Student: The target is a cupin type-2 domain-containing protein from the Terrabacteria group.

Target sequence: MMSDERNEAEPIELGYIEDLGDMISVQEGSTVSRTVMQKAGGNVVLFSFDTGEELSEHTAAMPVFVQTLKGRLKVTGNGRTVELVPGGLAYFPTRIPHAIYAEEPSVMMLTMVTPARDNIGD

Starting minibinder: GIEKDADGVFVYRSDEPSALEIVEKSEDEEFIYYIVRLAGVLYRVPVGKSSKQDELILFFYLSFEGVRIPQ

Predicted structure:
Amino acid sequence: MMSDERNEAEPIELGYIEDLGDMISVQEGSTVSRTVMQKAGGNVVLFSFDTGEELSEHTAAMPVFVQTLKGRLKVTGNGRTVELVPGGLAYFPTRIPHAIYAEEPSVMMLTMVTPARDNIGD
Amino acid sequence: GIEKDADGVFVYRSDEPSALEIVEKSEDEEFIYYIVRLAGVLYRVPVGKSSKQDELILFFYLSFEGVRIPQ
């Protein structure tokens, strides 16, 4: 919300978003992304997919937790396929190839876990 | 193609031309690093080599791991 130009006048001391589901919408024939939080220890990015949009096999540099906020995603990786719907949670370890396919209009939240740099050193 | 609005929202549409220009490309053992220009802004985008190398993959890595850089 604070990265939205419509509402820059609202300072927030903690990171807070009232409703993630309203921060992004599915657009026809499109994949949309929006970074909604960047904090020490973690980043949160939203993606929306129209039906049939897919992200082909890829790997992540950092561990990622994935939730479906709306719709239905087919997630395939490490020889497994799962259906990720609201209420479900998936974990993507680093260097394990995985793919994502939207079975219906869907919104996905990715939470990337990042190490605290000042506690680990160089 | 890939576009960006004034709020920093990225959009990919498979049936449209891209507004993104690839300026430079380099690599190491694990990643291909792109310098791209989009809406007058430069980004450095690491893309995993094991990924299928298409525009949607570039969009994903730009969205998730792209870093704005000065010109």
């Amino acid at each position: 919300m604070m990265s939205d130009e419509r509402n820059e006048a609202e300072p927030i001391e903690l990171g807070y978003i009232e409703d993630l589901g309203d921060m992004i919408s599915v657009q026809e024939g499109s994949t949309v992304s929006r970074t909604v939080m960047q904090k020490a220890g973690g980043n949160v990015v939203l993606f929306s997919f129209d039906t049939g949009e897919e992200l082909s096999e890829h790997t992540a540099a950092m561990p990622v937790f994935v939730q479906t906020l709306k719709g239905r995603l087919k997630v395939t990786g490490n020889g497994r396929t799962v259906e990720l719907v609201p209420g479900g949670l998936a974990y993507f370890p680093t260097r394990i190839p995985h793919a994502i396919y939207a079975e219906e209009p869907s919104v996905m939240m990715l939470t990337m876990v990042t190490p605290a740099r000042d506690n680990i050193g160089d | 193609g890939i576009e960006k609005d004034a709020d920093g929202v990225f959009v990919y549409r498979s049936d449209e031309p891209s507004a993104l220009e690839i300026v430079e490309k380099s690599e190491d053992e694990e990643f291909i690093y792109y310098i791209v220009r989009l809406a007058g802004v430069l980004y450095r985008v690491p893309v995993g080599k094991s990924s299928k190398q298409d525009e949607l993959i570039l969009f994903f890595y730009l969205s998730f791991e792209g870093v704005r850089i000065p010109q």

Tutor: Every structure and binding change here comes from computational prediction, not measurement.

Student: In the first round, what would you expect V to E at binder position 9 to do to binding?

Tutor: Probably nothing. This strand residue rests against target R34 either way. Glutamate adds a salt bridge to it without a predicted benefit, so the starting design remains the baseline.

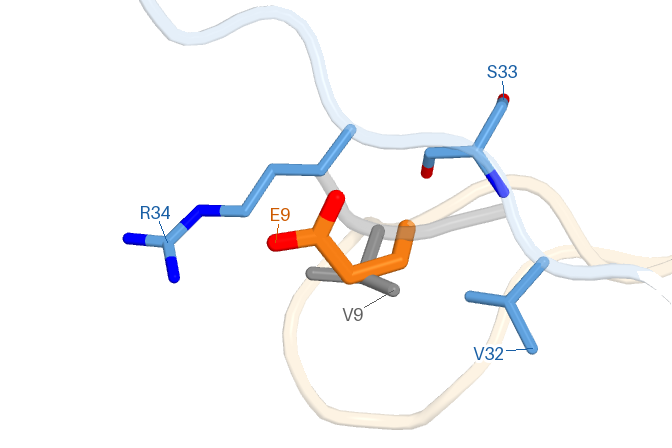
V to E at position 9 by target V32, S33 and R34, with the old side chain gray, the new orange and the target blue. The close-ups each come from a single predicted structure, whose polar contacts are dashed; the description keeps to bonds found in a majority of the models.

Student: Summarise the consequence of S to Q at position 63.

Tutor: Predicted binding is unaltered. On the binder's helix, serine hydrogen-bonds to target S33 and touches F47; the longer glutamine reaches target T35 and V45 instead. Serine stays.

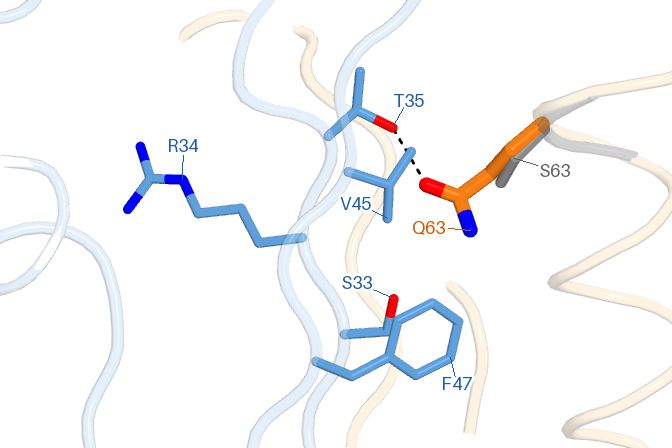
S to Q at position 63, old binder overlaid on the new pose, near target S33, T35, V45 and F47.

Student: Is F to T at position 64 beneficial, detrimental or neutral?

Tutor: Beneficial, by a large predicted margin, and it enters the baseline. Phenylalanine contacts target V45, V64, L110 and M112, while threonine touches F47 and M112. Perhaps a smaller side chain lets the helix settle better against this hydrophobic patch.

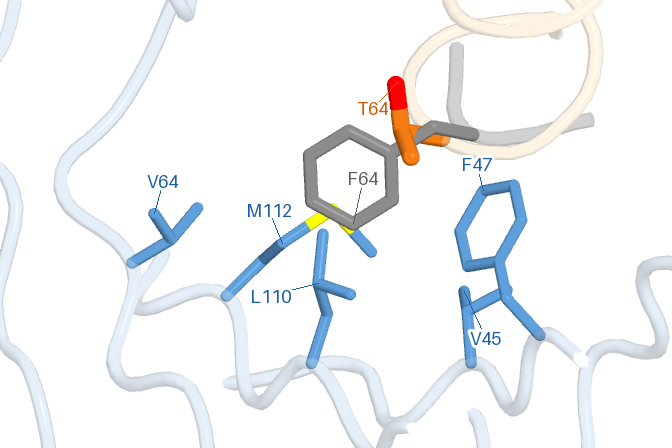
F to T at position 64 among target V45, F47, V64, L110 and M112.

Student: Does Y to Q at position 12 outperform that baseline?

Tutor: No, it is predicted to underperform, so tyrosine stays. Both residues pair backbones with target T31, leaving the drop unexplained locally. Elsewhere, binder R13 and L56 lose packing against target S30 and L55, respectively.

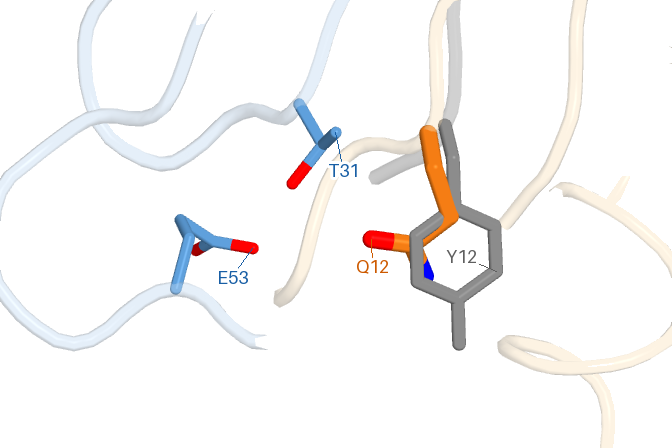
Y to Q at position 12 near target T31 and E53.

Student: With binder T64 in place, should I expect S to Q at position 63 to leave binding intact?

Tutor: Expect a change for the worse. Glutamine again trades target S33 and F47 for T35 and V45, but now binder F59 also loses contact with target T31 and V32. The cost seems to depend on the neighbouring residues. Serine is retained.

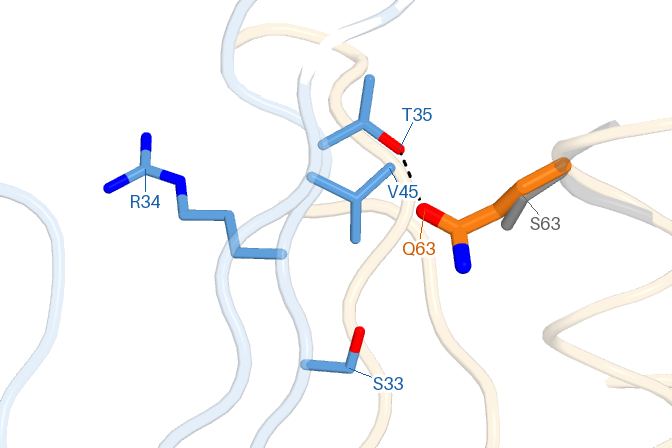
S to Q at position 63, old binder overlaid on the new pose, near target S33, T35 and V45.

Student: Does V to H at position 11 hurt or help?

Tutor: Neither, in the model. Both side chains lie against target V32, which apparently accepts either partner. Valine stays.

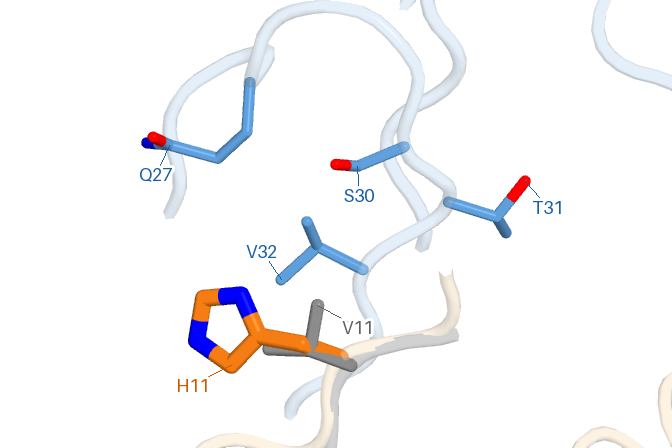
V to H at position 11 near target Q27, S30, T31 and V32.

Student: What would you expect from V to I at position 9 with F to L at position 59?

Tutor: Probably weaker binding, so neither is kept. Isoleucine still touches target R34. Phenylalanine spans target T31, V32, S33 and F47, whereas leucine only grazes T31 and S33. Losing the broad ring is a plausible cause, though this round doesn't isolate it.

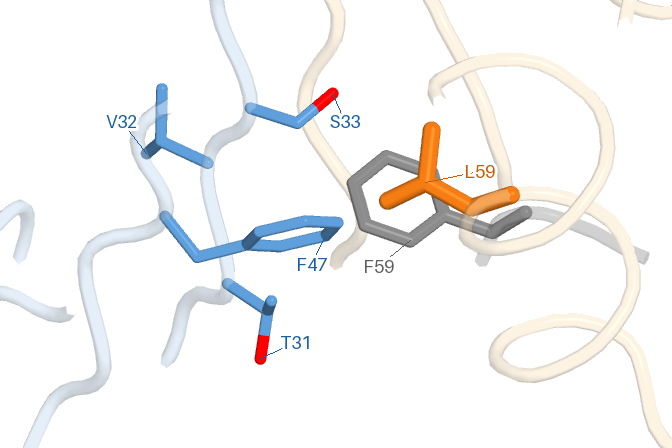
F to L at position 59 near target T31, V32, S33 and F47.

Student: Summarise the effect of S to K at position 14 with L to K at position 56.

Tutor: Enhanced predicted binding, and both join the baseline. Loop position 14 goes from no steady contact to brushing target G29. On the helix, leucine touches only target L55. Lysine preserves that, packs against and hydrogen-bonds to T31, bonds to E54's backbone and forms a salt bridge with E53. Its long hydrocarbon stem and charged tip seem suited to this mixed surface, but the credit belongs to the pair.

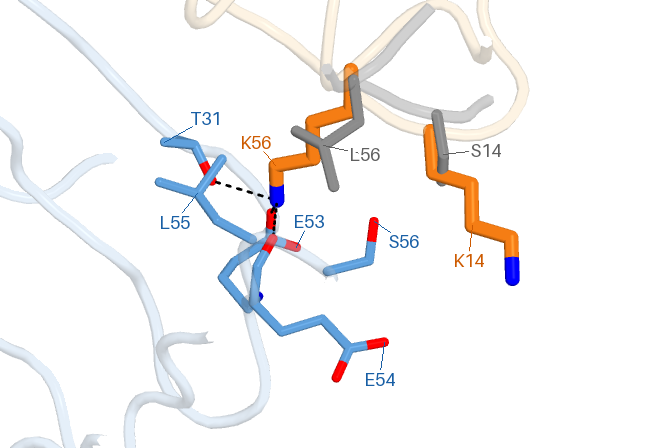
L to K at position 56 and S to K at position 14, with target T31, E53, E54 and L55.

Student: How would you label G to T at position 8 with F to Q at position 60?

Tutor: Neutral, by prediction, and neither carries forward. Unlike glycine, threonine in this loop touches target T35 and hydrogen-bonds to its backbone. Glutamine keeps target L55 but exchanges the ring's packing against F47, H58 and L110 for hydrogen bonds to H58 and S56's backbone. Gains and losses may cancel.

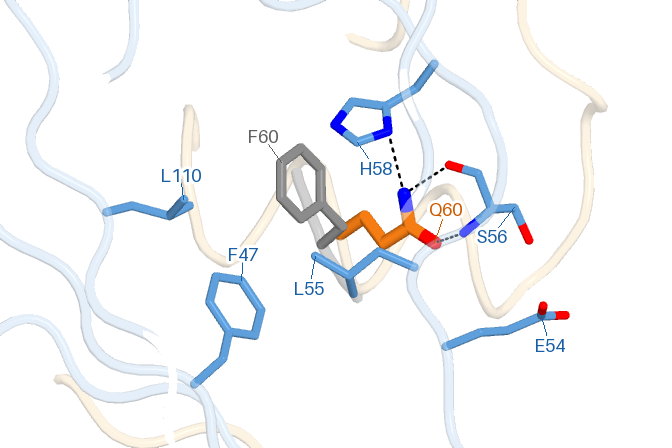
F to Q at position 60 near target F47, L55, S56, H58 and L110.

Student: Does F to E at position 10 with K to H at position 56 beat the baseline?

Tutor: No, it underperforms in the model and is dropped. Position 10 still pairs backbones with target S33. Histidine, shorter and mostly uncharged, retains lysine's contacts except the salt bridge to target E53. That loss may matter, but so may placing a charge on the strand.

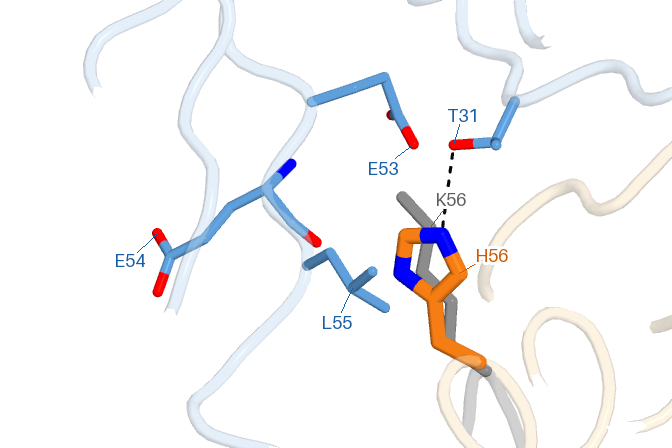
K to H at position 56 near target T31, E53, E54 and L55.

Student: Should Y to W at position 12 change binding?

Tutor: It is predicted to leave it intact, and tyrosine stays. The backbone bond to target T31 persists. Since glutamine fares worse with that same bond, an aromatic side chain may help support this strand.

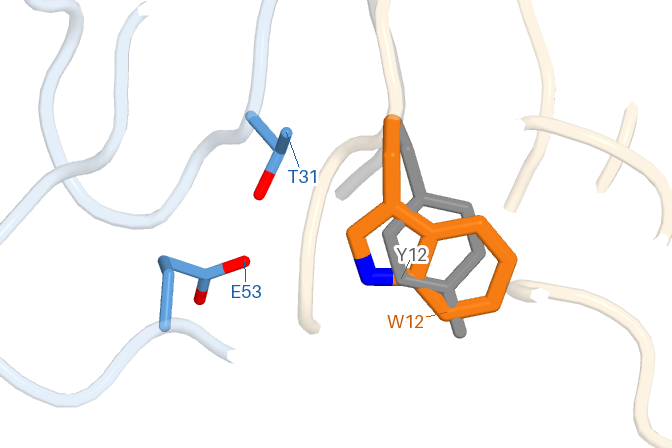
Y to W at position 12 near target T31 and E53.

Student: Say whether I to T at position 57 hurts or helps.

Tutor: Neither, as modelled. Isoleucine leans on target H58, while threonine has no lasting contact, suggesting this packing is dispensable. The baseline stands.

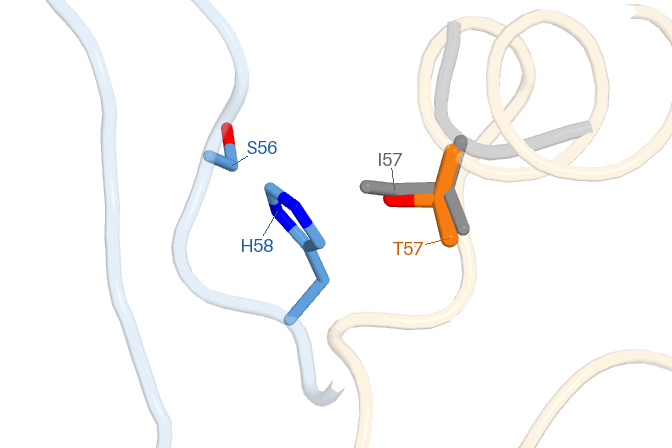
I to T at position 57 near target S56 and H58.

Student: What might F to L at position 60 do to binding?

Tutor: Probably nothing, so phenylalanine stays. Leucine no longer reaches target L110 but still covers F47, L55 and H58. A smaller hydrophobic group appears sufficient here.

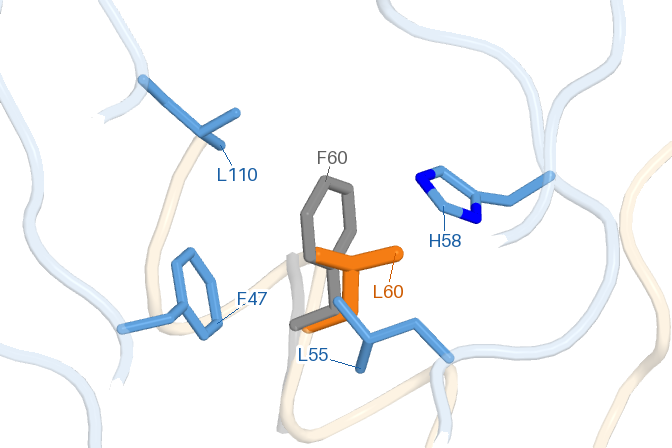
F to L at position 60 among target F47, L55, H58 and L110.

Student: Sum up K to A at position 52.

Tutor: Unaltered predicted binding, and the swap isn't kept. This loop lysine only skims target S56 and E57. Alanine pairs backbones with E57, which requires no long side chain.

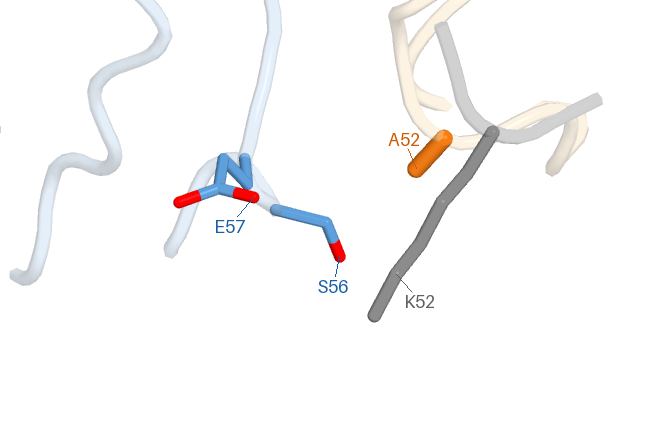
K to A at position 52 near target S56 and E57.

Student: Choose a label for E to K at position 30 with T to K at position 64.

Tutor: Detrimental, the model says, so both are discarded. Reversing the charge at loop position 30 removes the salt bridge to target R95. Lysine at 64 keeps target M112 and trades F47 for L110, bringing a long, charged side chain to a hydrophobic patch. Either swap could be responsible.

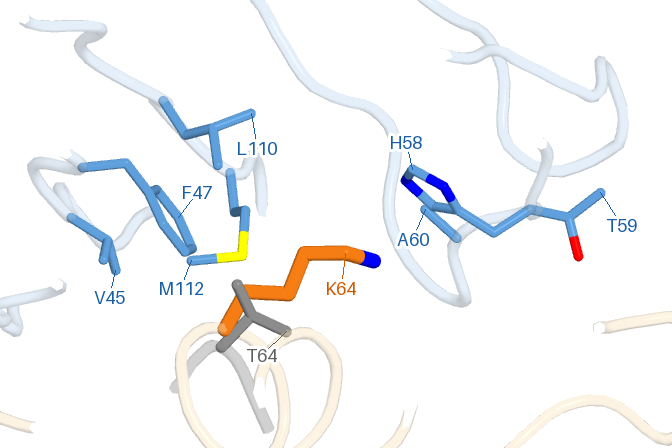
T to K at position 64 near target V45, F47, L110 and M112.

Student: Does F to Y at position 10 outperform the baseline?

Tutor: No, predicted performance is on par, and phenylalanine remains. Both pair backbones with target S33, and the added hydroxyl finds no steady partner on the target.

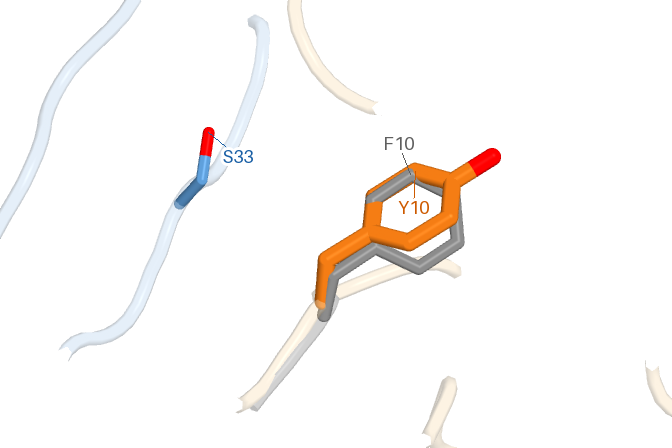
F to Y at position 10 beside target S33.

Student: Should I expect D to L at position 5 to change binding?

Tutor: Expect a change for the better, making this the baseline. Either residue on this first strand scarcely reaches target Q27, so the direct contacts don't explain it. The effect may be indirect: binder G8 and S51 gain hydrogen bonds to the backbones of target T35 and T59, respectively, and binder F59 gains packing against target S33.

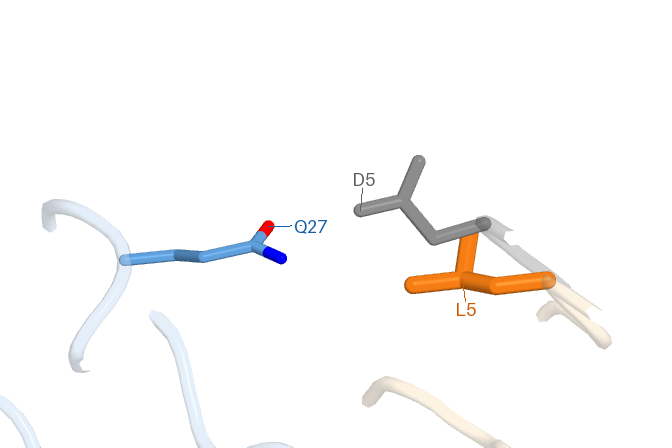
D to L at position 5 beside target Q27.

Student: Which design ranks best overall?

Tutor: The one carrying L5, K14, K56 and T64. It is predicted to bind far better than the start, with a confidently modelled interface.

Its sequence: GIEKLADGVFVYRKDEPSALEIVEKSEDEEFIYYIVRLAGVLYRVPVGKSSKQDEKILFFYLSTEGVRIPQ

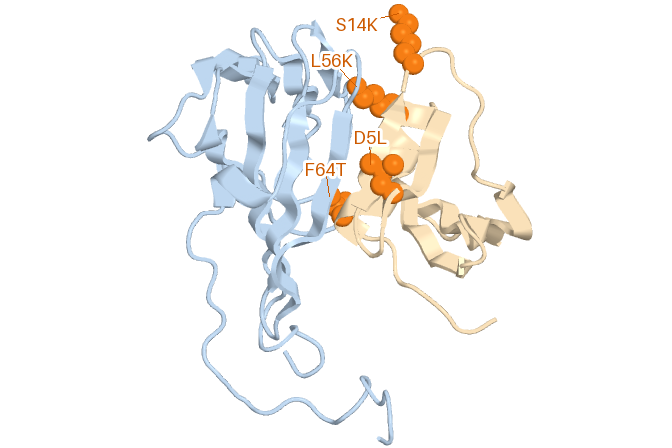
The final complex, with the target pale blue, the binder pale orange and side chains differing from the start as orange spheres.

Student: What does this target want from a binder?

Tutor: The predictions favor a strand and a helix working together. Binder positions 8, 10 and 12 pair backbones with target T35, S33 and T31, with an aromatic preferred at 12. On the helix, they favor lysine at 56 near target E53, a broad ring at 59, serine at 63 and small threonine at 64. Glutamate at binder position 30 complements target R95. The evidence for 30, 56 and 59 comes only from paired swaps.

Binder positions 9, 11, 52, 57 and 60 tolerate some variation. The predictions argue against glutamine at 12, glutamine at 63 alongside T64, and phenylalanine at 64. Less certainly, they disfavor leucine at 59, lysine at 30 or 64, and glutamate at 10 combined with histidine at 56.